The target is the glutaredoxin-like protein C5orf63 homolog from Nematocera.

Target sequence: MRRVFPWSCRRHSHRGKPTVTLFSTEACTLCHDVVQELQPFQERIELEVVDIGRKENVRFLRLYRYDIPVIFLNGEFISEHRLNLQLFRRKLEEFELYE

Starting minibinder: QLSEARRELREAKAKLDYMERVLREENSAAYEDFSQLKAKFDKAYDILMRGRAPSEASMVVRLRDDVKDLYEIIKEYGYGEEFGL

Predicted structure:
């Protein structure tokens, strides 16, 4: 009986995909534009969309209601009002190179 | 109307600054919640008062909403009576 051994030698270099957090509402047209702009990156990121209109998110509504869409990459602020695509690409590439 | 709004917001900012100092000494959880929004208020307030707002009417609306929300945070942490809210 033969068994396939797991690949464990890459554990320290394998980190999974970074999380992109988008603060948004369902009615936010600019937020939908950001989702579309992020589509080419879907294999390289985990997209977390936070609906600030939900009751459990009132603290985020207070912070961001006039600034959505607000975008973070792994907790680092990228931009508000629109996706800063140039900065996003640079930060994503930096994460992928050093992580 | 705009000069009246500026006077109102100047008075609110002074009160909010005092509240922030009190929270920093008395309640770190309240301070953290309050100060996150207060920092955004302070930035927008400076933009308005320096005459740099793209739309002064829109900025006044935003600032008034921030004041209301900051007062709600104060009340949620039980400081409403202490600050007369």
């Amino acid at each position: 009986m033969r068994r396939v051994f797991p690949w464990s030698c890459r554990r320290h270099s394998h980190r999974g995909k970074p999380t992109v957090t988008l603060f948004s509402t369902e009615a936010c047209t600019l937020c939908h534009d950001v989702v579309q702009e992020l589509q080419p990156f879907q294999e390289r990121i985990e997209l977390e969309v936070v609906d600030i209109g939900r009751k459990e998110n009132v603290r985020f509504l207070r912070l961001y209601r006039y600034d959505i869409p607000v975008i973070f990459l792994n907790g680092e602020f990228i931009s508000e009002h629109r996706l800063n695509l140039q900065l996003f690409r640079r930060k994503l590439e930096e994460f992928e190179l050093y992580e | 109307q705009l000069s009246e709004a500026r006077r109102e917001l100047r008075e609110a900012k002074a009160k909010l600054d005092y509240m922030e100092r009190v929270l920093r000494e008395e309640n770190s959880a309240a301070y953290e919640d309050f100060s996150q929004l207060k920092a955004k208020f302070d930035k927008a307030y400076d933009i308005l008062m320096r005459g740099r707002a793209p739309s002064e009417a829109s900025m006044v609306v935003r600032l008034r909403d921030d004041v209301k929300d900051l007062y709600e945070i104060i009340k949620e942490y039980g400081y409403g009576e202490e600050f007369g809210l």

All structures and effects on binding described here come from computation, not experiment.

The first trial makes the substitution K40R in the binder's second helix, where Lys40 rests against the target's Leu63 and forms a salt bridge with its Asp67. Does predicted binding drop? Yes, and the variant has no reliable pose. Arginine keeps the positive charge, so its bulkier, flatter tip may be the problem. The starting design remains the parent, the best design so far.

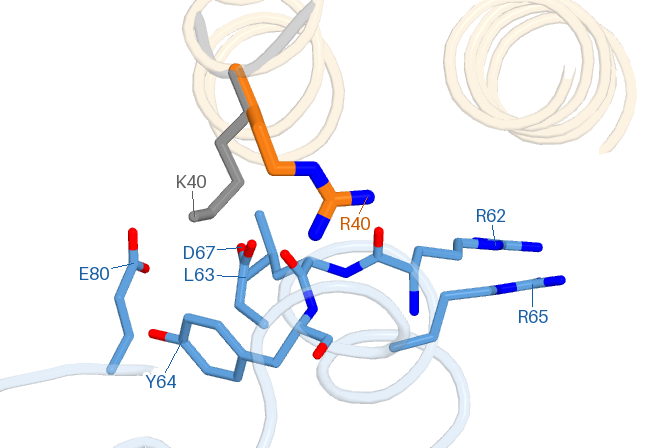
K40R on the parent's pose near target Leu63 and Asp67, with the old side chain gray, the new one orange and target residues blue. Throughout, dashed lines are the polar contacts of just the one model drawn; the text goes by what most predictions agree on, which may be fewer bonds.

K40M changes the same lysine, while R62F replaces the binder's Arg62, which lies against target Tyr66 from the third helix. Is this a better binder than the parent? No, it is predicted to be a poorer one, with an uncertain placement. Methionine cannot form the salt bridge to target Asp67, though the phenylalanine may share the blame.

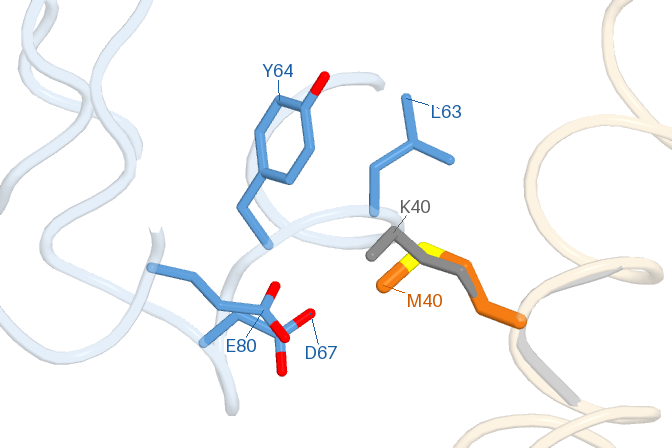
K40M on the parent's pose, near target Leu63, Tyr64 and Asp67.

I74A shortens a third-helix residue that has no steady contact with the target. Is that a gain or a loss for binding? The prediction is a gain, and this variant becomes the parent. Ala74 makes no steady contact either, so the contacts do not explain the improvement.

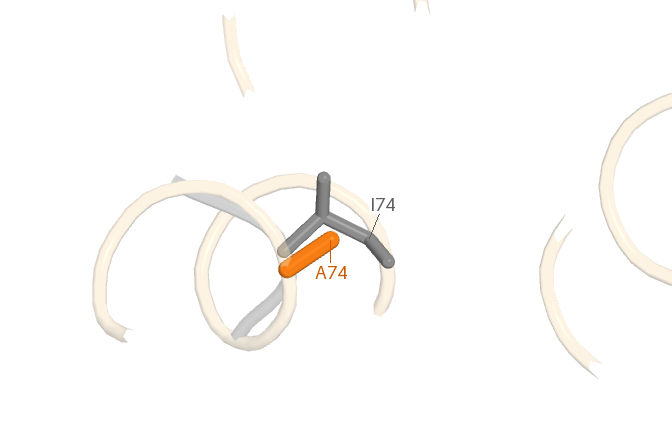
I74A, with the earlier binder laid onto the variant's pose and no target residue close enough to draw.

In this parent, the binder's Lys40 touches target Leu63 and Tyr64 and pairs with Asp67. Does K40N damage binding? It does, according to the prediction. Asn40 hydrogen-bonds to target Arg3 and the backbone of Leu63, but the packing and salt bridge are gone. A short, neutral amide seems a poor exchange for lysine's reach and charge.

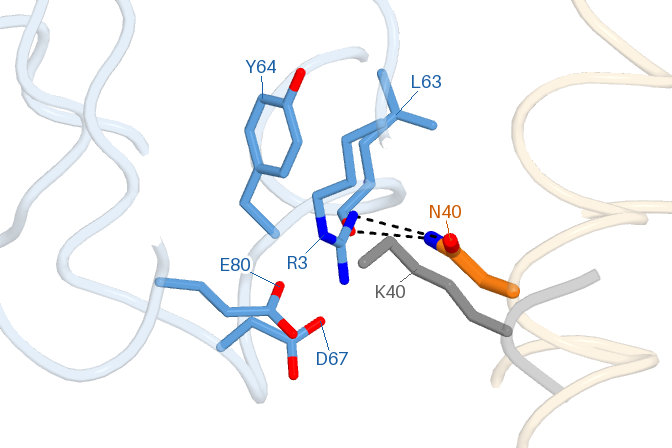
K40N among target Arg3, Leu63, Tyr64 and Asp67.

K40R replaces that lysine again, now alongside V61I, at a third-helix valine that grazes target Tyr66. Does predicted binding drop? Yes, sharply, and no dependable pose emerges. Arginine already fared poorly at position 40 on its own, making it a suspect, but this trial cannot divide the loss between the substitutions.

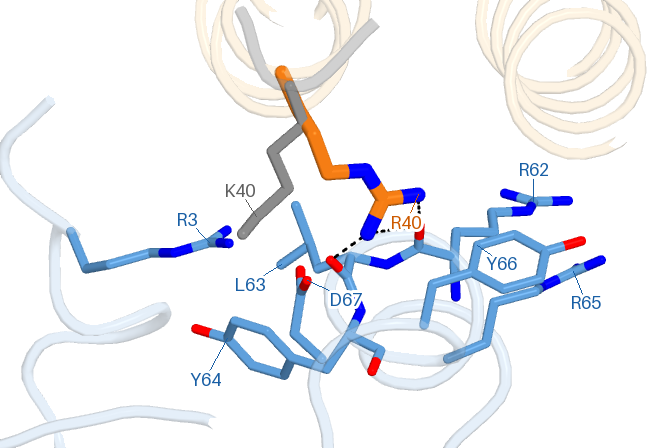
K40R with target residues including Leu63, Tyr64 and Asp67.

The binder's Asp65 both hydrogen-bonds to target Tyr66 and lies against it, while its Glu72 only brushes target Arg62. Does D65P with E72D make a better binder? No, a much poorer one is predicted, and its position is unresolved. Proline cannot supply aspartate's side-chain hydrogen bond and tends to disrupt helices, a plausible cause, although E72D is not tested separately.

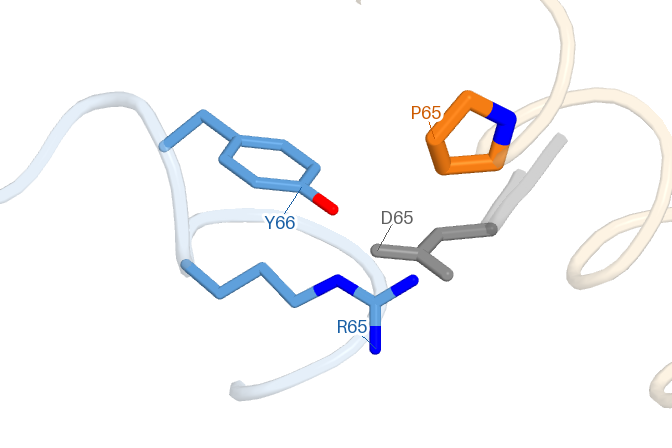
D65P beside target Arg65 and Tyr66.

E32D, L37A and R62E come together. On the binder, Glu32 has no steady partner, Leu37 leans on target Arg62, and Arg62 meets target Tyr66 and, in this parent, pairs with Asp67. Is this a gain or a loss? It is a predicted loss, without a trustworthy pose. Glutamate may be repelled by target Asp67, and alanine offers less packing surface than leucine, so either could contribute.

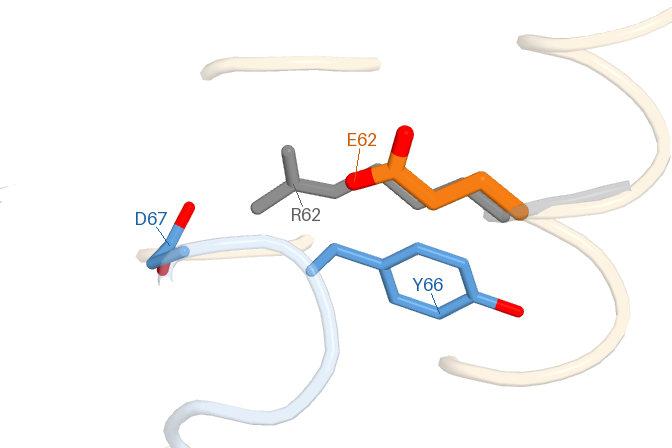
R62E on the parent's pose, near target Tyr66 and Asp67.

E32V changes a binder residue with no lasting target contact, and E76D shortens a third-helix glutamate that forms a salt bridge with target Arg62. Does the pair damage binding? It does: predicted binding suffers badly, and the binder cannot be placed with confidence. Aspartate may fall short of the arginine, while valine is less suited to a helix than glutamate.

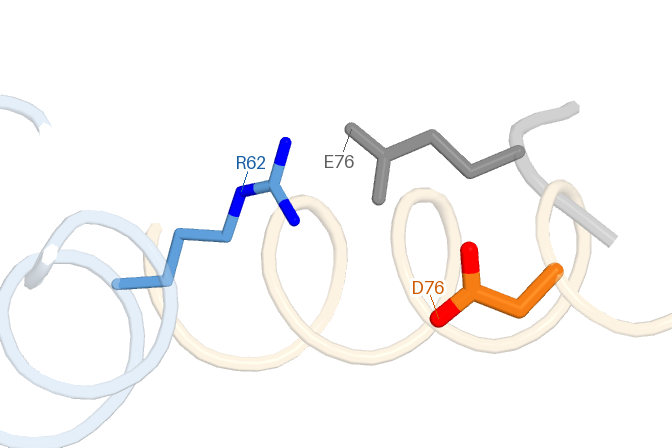
E76D on the parent's pose, near target Arg62.

Q36E alters a second-helix glutamine that just reaches target Leu63, and D66Y replaces a third-helix aspartate with no steady contact. Does predicted binding drop? No, it climbs, and both are carried forward. Glu36 settles against target Leu63, and the binder's new Tyr66 meets the target's Tyr66.

Elsewhere, binder Lys40 gains a hydrogen bond to the backbone of target Leu63 and binder Asp65 pairs with target Arg65, while binder Arg62 loses its bridge to target Asp67. Closer packing on both helices probably helps, but neither substitution can claim the credit alone.

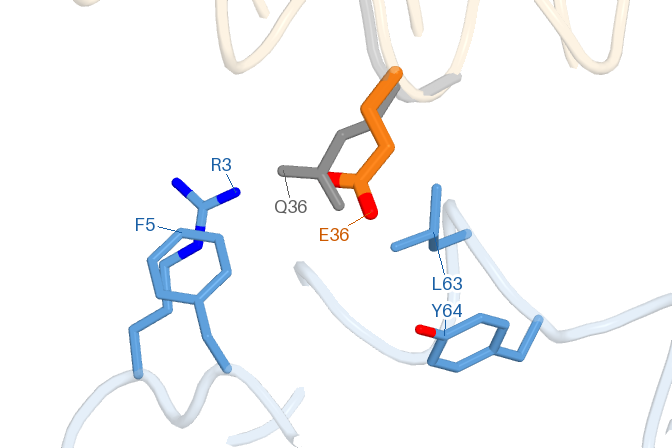
Q36E among target Arg3, Phe5, Leu63 and Tyr64.

D33E lengthens a second-helix aspartate that has no steady partner. D69W replaces a third-helix aspartate that touches target Arg62 and forms a salt bridge with Arg65. Is this version a better binder than the parent? Yes, it is predicted to be, and it becomes the new parent.

Glu33 lies along target Arg59 and forms salt bridges with Arg59 and Arg62, while Trp69 spreads across target Arg62, Arg65 and Tyr66. Binder Glu72 also pairs with target Arg62, though binder Asp65 loses its bridge to Arg65. Glutamate's extra reach and tryptophan's broad ring, well suited to lying against arginines, are both plausible contributors.

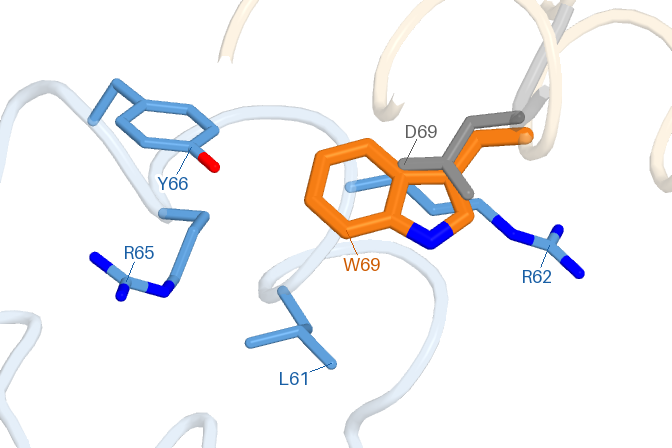
D69W beside target Leu61, Arg62, Arg65 and Tyr66.

E36V replaces the glutamate resting on target Leu63, and W69D removes the ring covering target Arg62, Arg65 and Tyr66. Is that a gain or a loss? The prediction is a large loss. Val36 touches target Met1 and Leu63. Asp69 touches target Arg62 and restores the bridge to Arg65, but misses Tyr66, and binder Glu72 loses its bridge to Arg62. This suggests that the ring is worth more than the charge pair, although valine may also cost something.

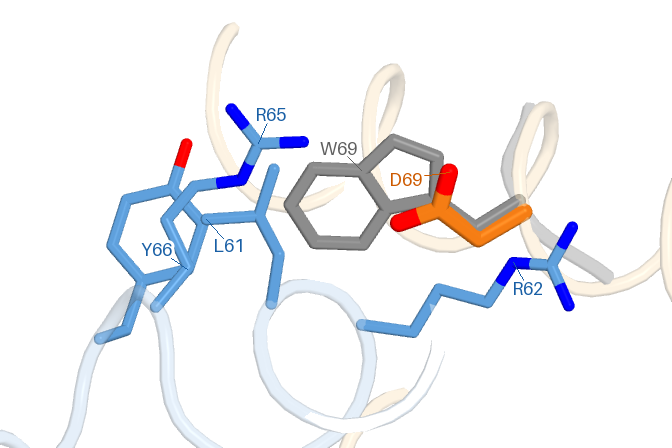
W69D beside target Leu61, Arg62, Arg65 and Tyr66.

E36L, R62N and D65E change the binder's Glu36, which lies on target Leu63, its Arg62, which meets Tyr66 and here pairs with Asp67 again, and its Asp65, which hydrogen-bonds to Tyr66. Do they damage binding? They do, severely in the prediction, and leave the pose uncertain. Changing both residues around target Tyr66 may be too disruptive, but the individual effects are unknown.

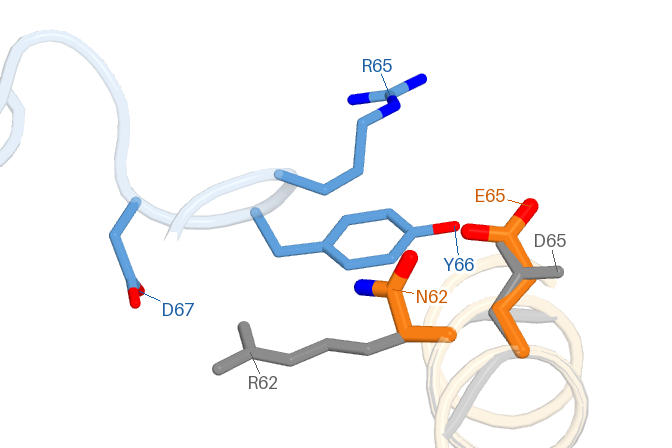
R62N and D65E on the parent's pose, near target Arg65, Tyr66 and Asp67.

V61I, on its own, enlarges the binder valine that skims target Tyr66. Does predicted binding drop? No, it holds about steady, and the parent is kept. Ile61 makes only the same glancing contact, so the extra carbon seems to find little to do. That also points toward K40R as the trouble in their earlier pairing, albeit on a different parent.

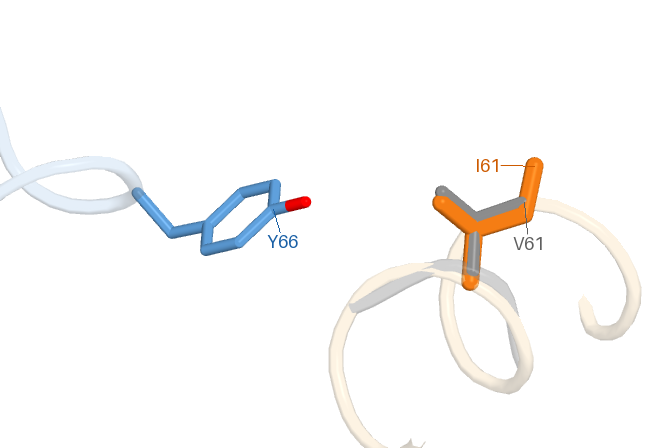
V61I near target Tyr66.

E36V replaces the binder's glutamate on target Leu63, while R62W replaces its arginine beside target Tyr66 and Asp67. Is the result a better binder? No, it is predicted to be far poorer, with no settled pose. Tryptophan gives up the positive charge near target Asp67 and may fit awkwardly. However, E36V has now appeared in two large losses and cannot be cleared.

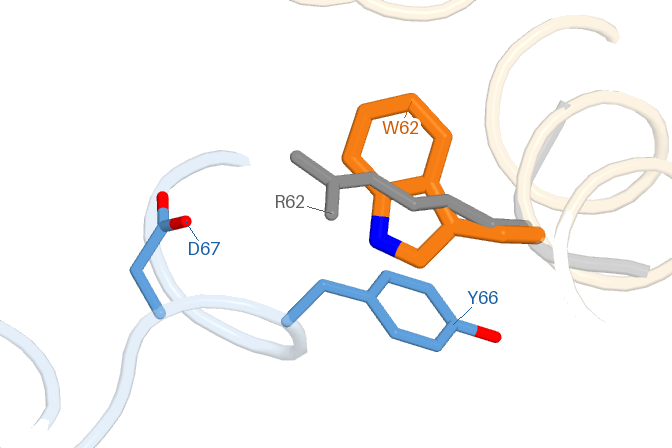
R62W on the parent's pose, near target Tyr66 and Asp67.

D65H changes the binder's hydrogen-bond partner for target Tyr66, and E76L changes a salt-bridge partner for target Arg62. Is this a gain or a loss? A heavy loss is predicted, and the binding geometry is unclear. Each substitution removes a negative charge facing an arginine-rich surface, which may account for the result.

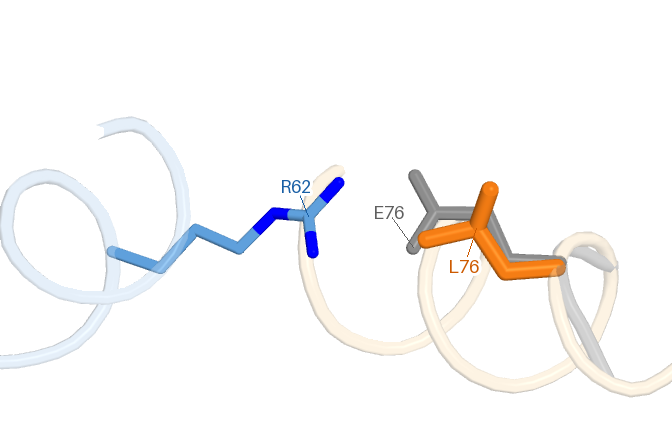
E76L on the parent's pose, near target Arg62.

E33D, Y66T and W69D shrink the binder's Glu33, which pairs with target Arg59 and Arg62, its Tyr66, which touches target Tyr66, and its Trp69, which covers target Arg62, Arg65 and Tyr66. Does this damage binding? It does, and the predicted loss is large.

Asp33 bridges only to target Arg59, Thr66 scarcely reaches target Tyr66, and Asp69 returns to touching Arg62 and pairing with Arg65. Binder Asp65 also loses its packing against target Tyr66, and binder Glu72 its bridge to Arg62. The smaller side chains probably leave too much of this surface uncovered.

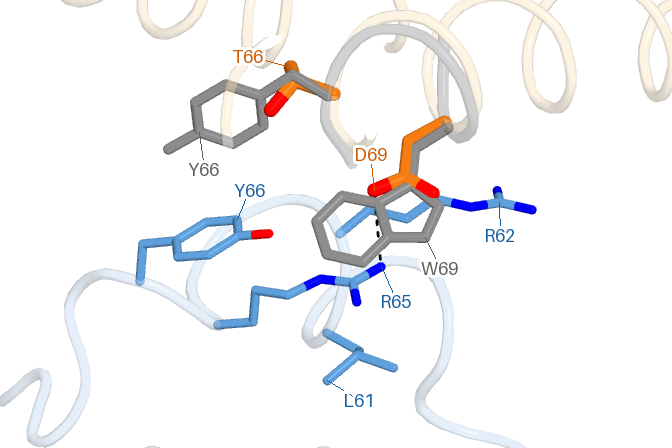
W69D and Y66T beside target Leu61, Arg62, Arg65 and Tyr66.

L2S changes a first-helix residue with no steady target contact, while E36L and L37V replace the residues lying against target Leu63 and Arg62, respectively. Does predicted binding drop? No, it climbs, and all three are carried forward. Ser2 still has no steady partner, but Leu36 contacts target Val4 and Leu63, and Val37 contacts both Arg62 and Leu63. Better hydrophobic cover around Leu63 is a likely reason, though no substitution is isolated. The earlier loss involving E36L now looks more attributable to its companions.

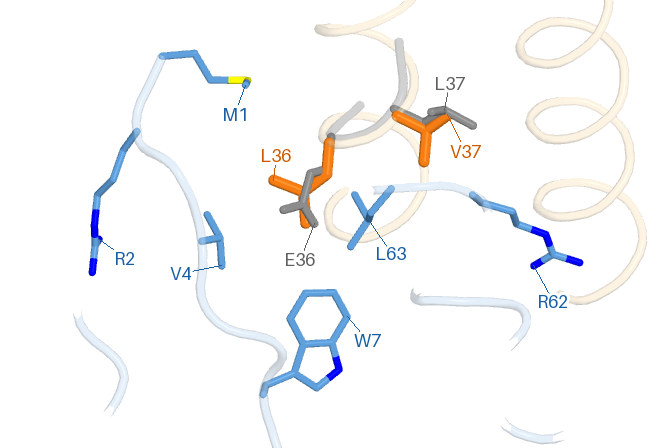
L37V and E36L with target residues including Val4, Arg62 and Leu63.

A39K changes a second-helix alanine without a steady contact. I73V and E76G trim binder residues that both meet target Arg62, the first through packing and the second through a salt bridge. Is this a better binder than the parent? No, it is predicted to be much poorer and has no reliable placement. Weakening both contacts with that arginine could explain it, as could glycine loosening the helix.

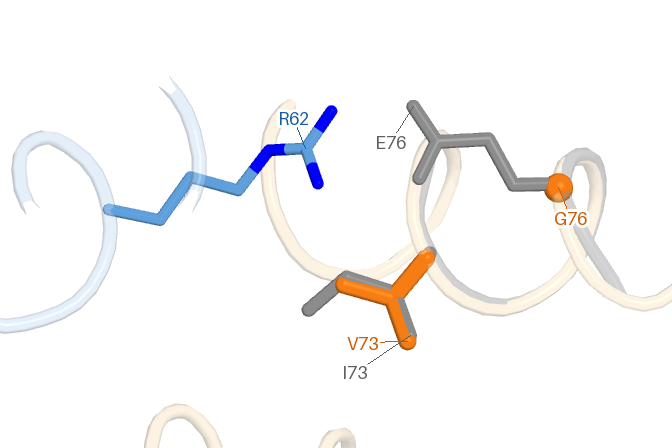
I73V and E76G on the parent's pose, near target Arg62.

The best design overall carries L2S, D33E, Q36L, L37V, D66Y, D69W and I74A. It is predicted to bind far better than the start, with a confidently modelled interface.

Final sequence: QSSEARRELREAKAKLDYMERVLREENSAAYEEFSLVKAKFDKAYDILMRGRAPSEASMVVRLRDYVKWLYEIAKEYGYGEEFGL

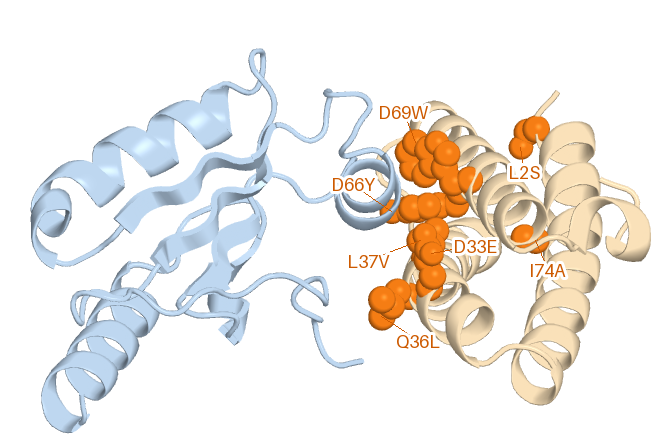
The final complex, with the target pale blue, the binder pale orange and side chains that differ from the start as orange spheres.

For this target, the predictions favor a binder that surrounds Arg62 with both acidic and nonpolar side chains. Binder Glu33, Glu72 and Glu76 supply salt bridges, with Glu33 also reaching target Arg59, while Val37, Trp69 and Ile73 supply packing. A broad aromatic ring is favored at position 69, where it also covers target Arg65 and Tyr66.

Around target Val4 and Leu63, the predictions favor the hydrophobic pair Leu36 and Val37, with lysine at position 40 to reach target Asp67 and the backbone of Leu63. Binder Arg62 and Asp65 are best kept against target Tyr66. The binder's own Tyr66 arrives with an improvement but is not among the final contacts, and binder Lys43 sits close to the like-charged target Arg3, an untested possible weakness.

The clearest thing to avoid is replacing Lys40, since even arginine lowers predicted binding. The predictions also disfavor variants that replace binder Arg62, Asp65 or Glu76, or return Trp69 to aspartate, though those changes always come with other substitutions and their separate costs remain uncertain.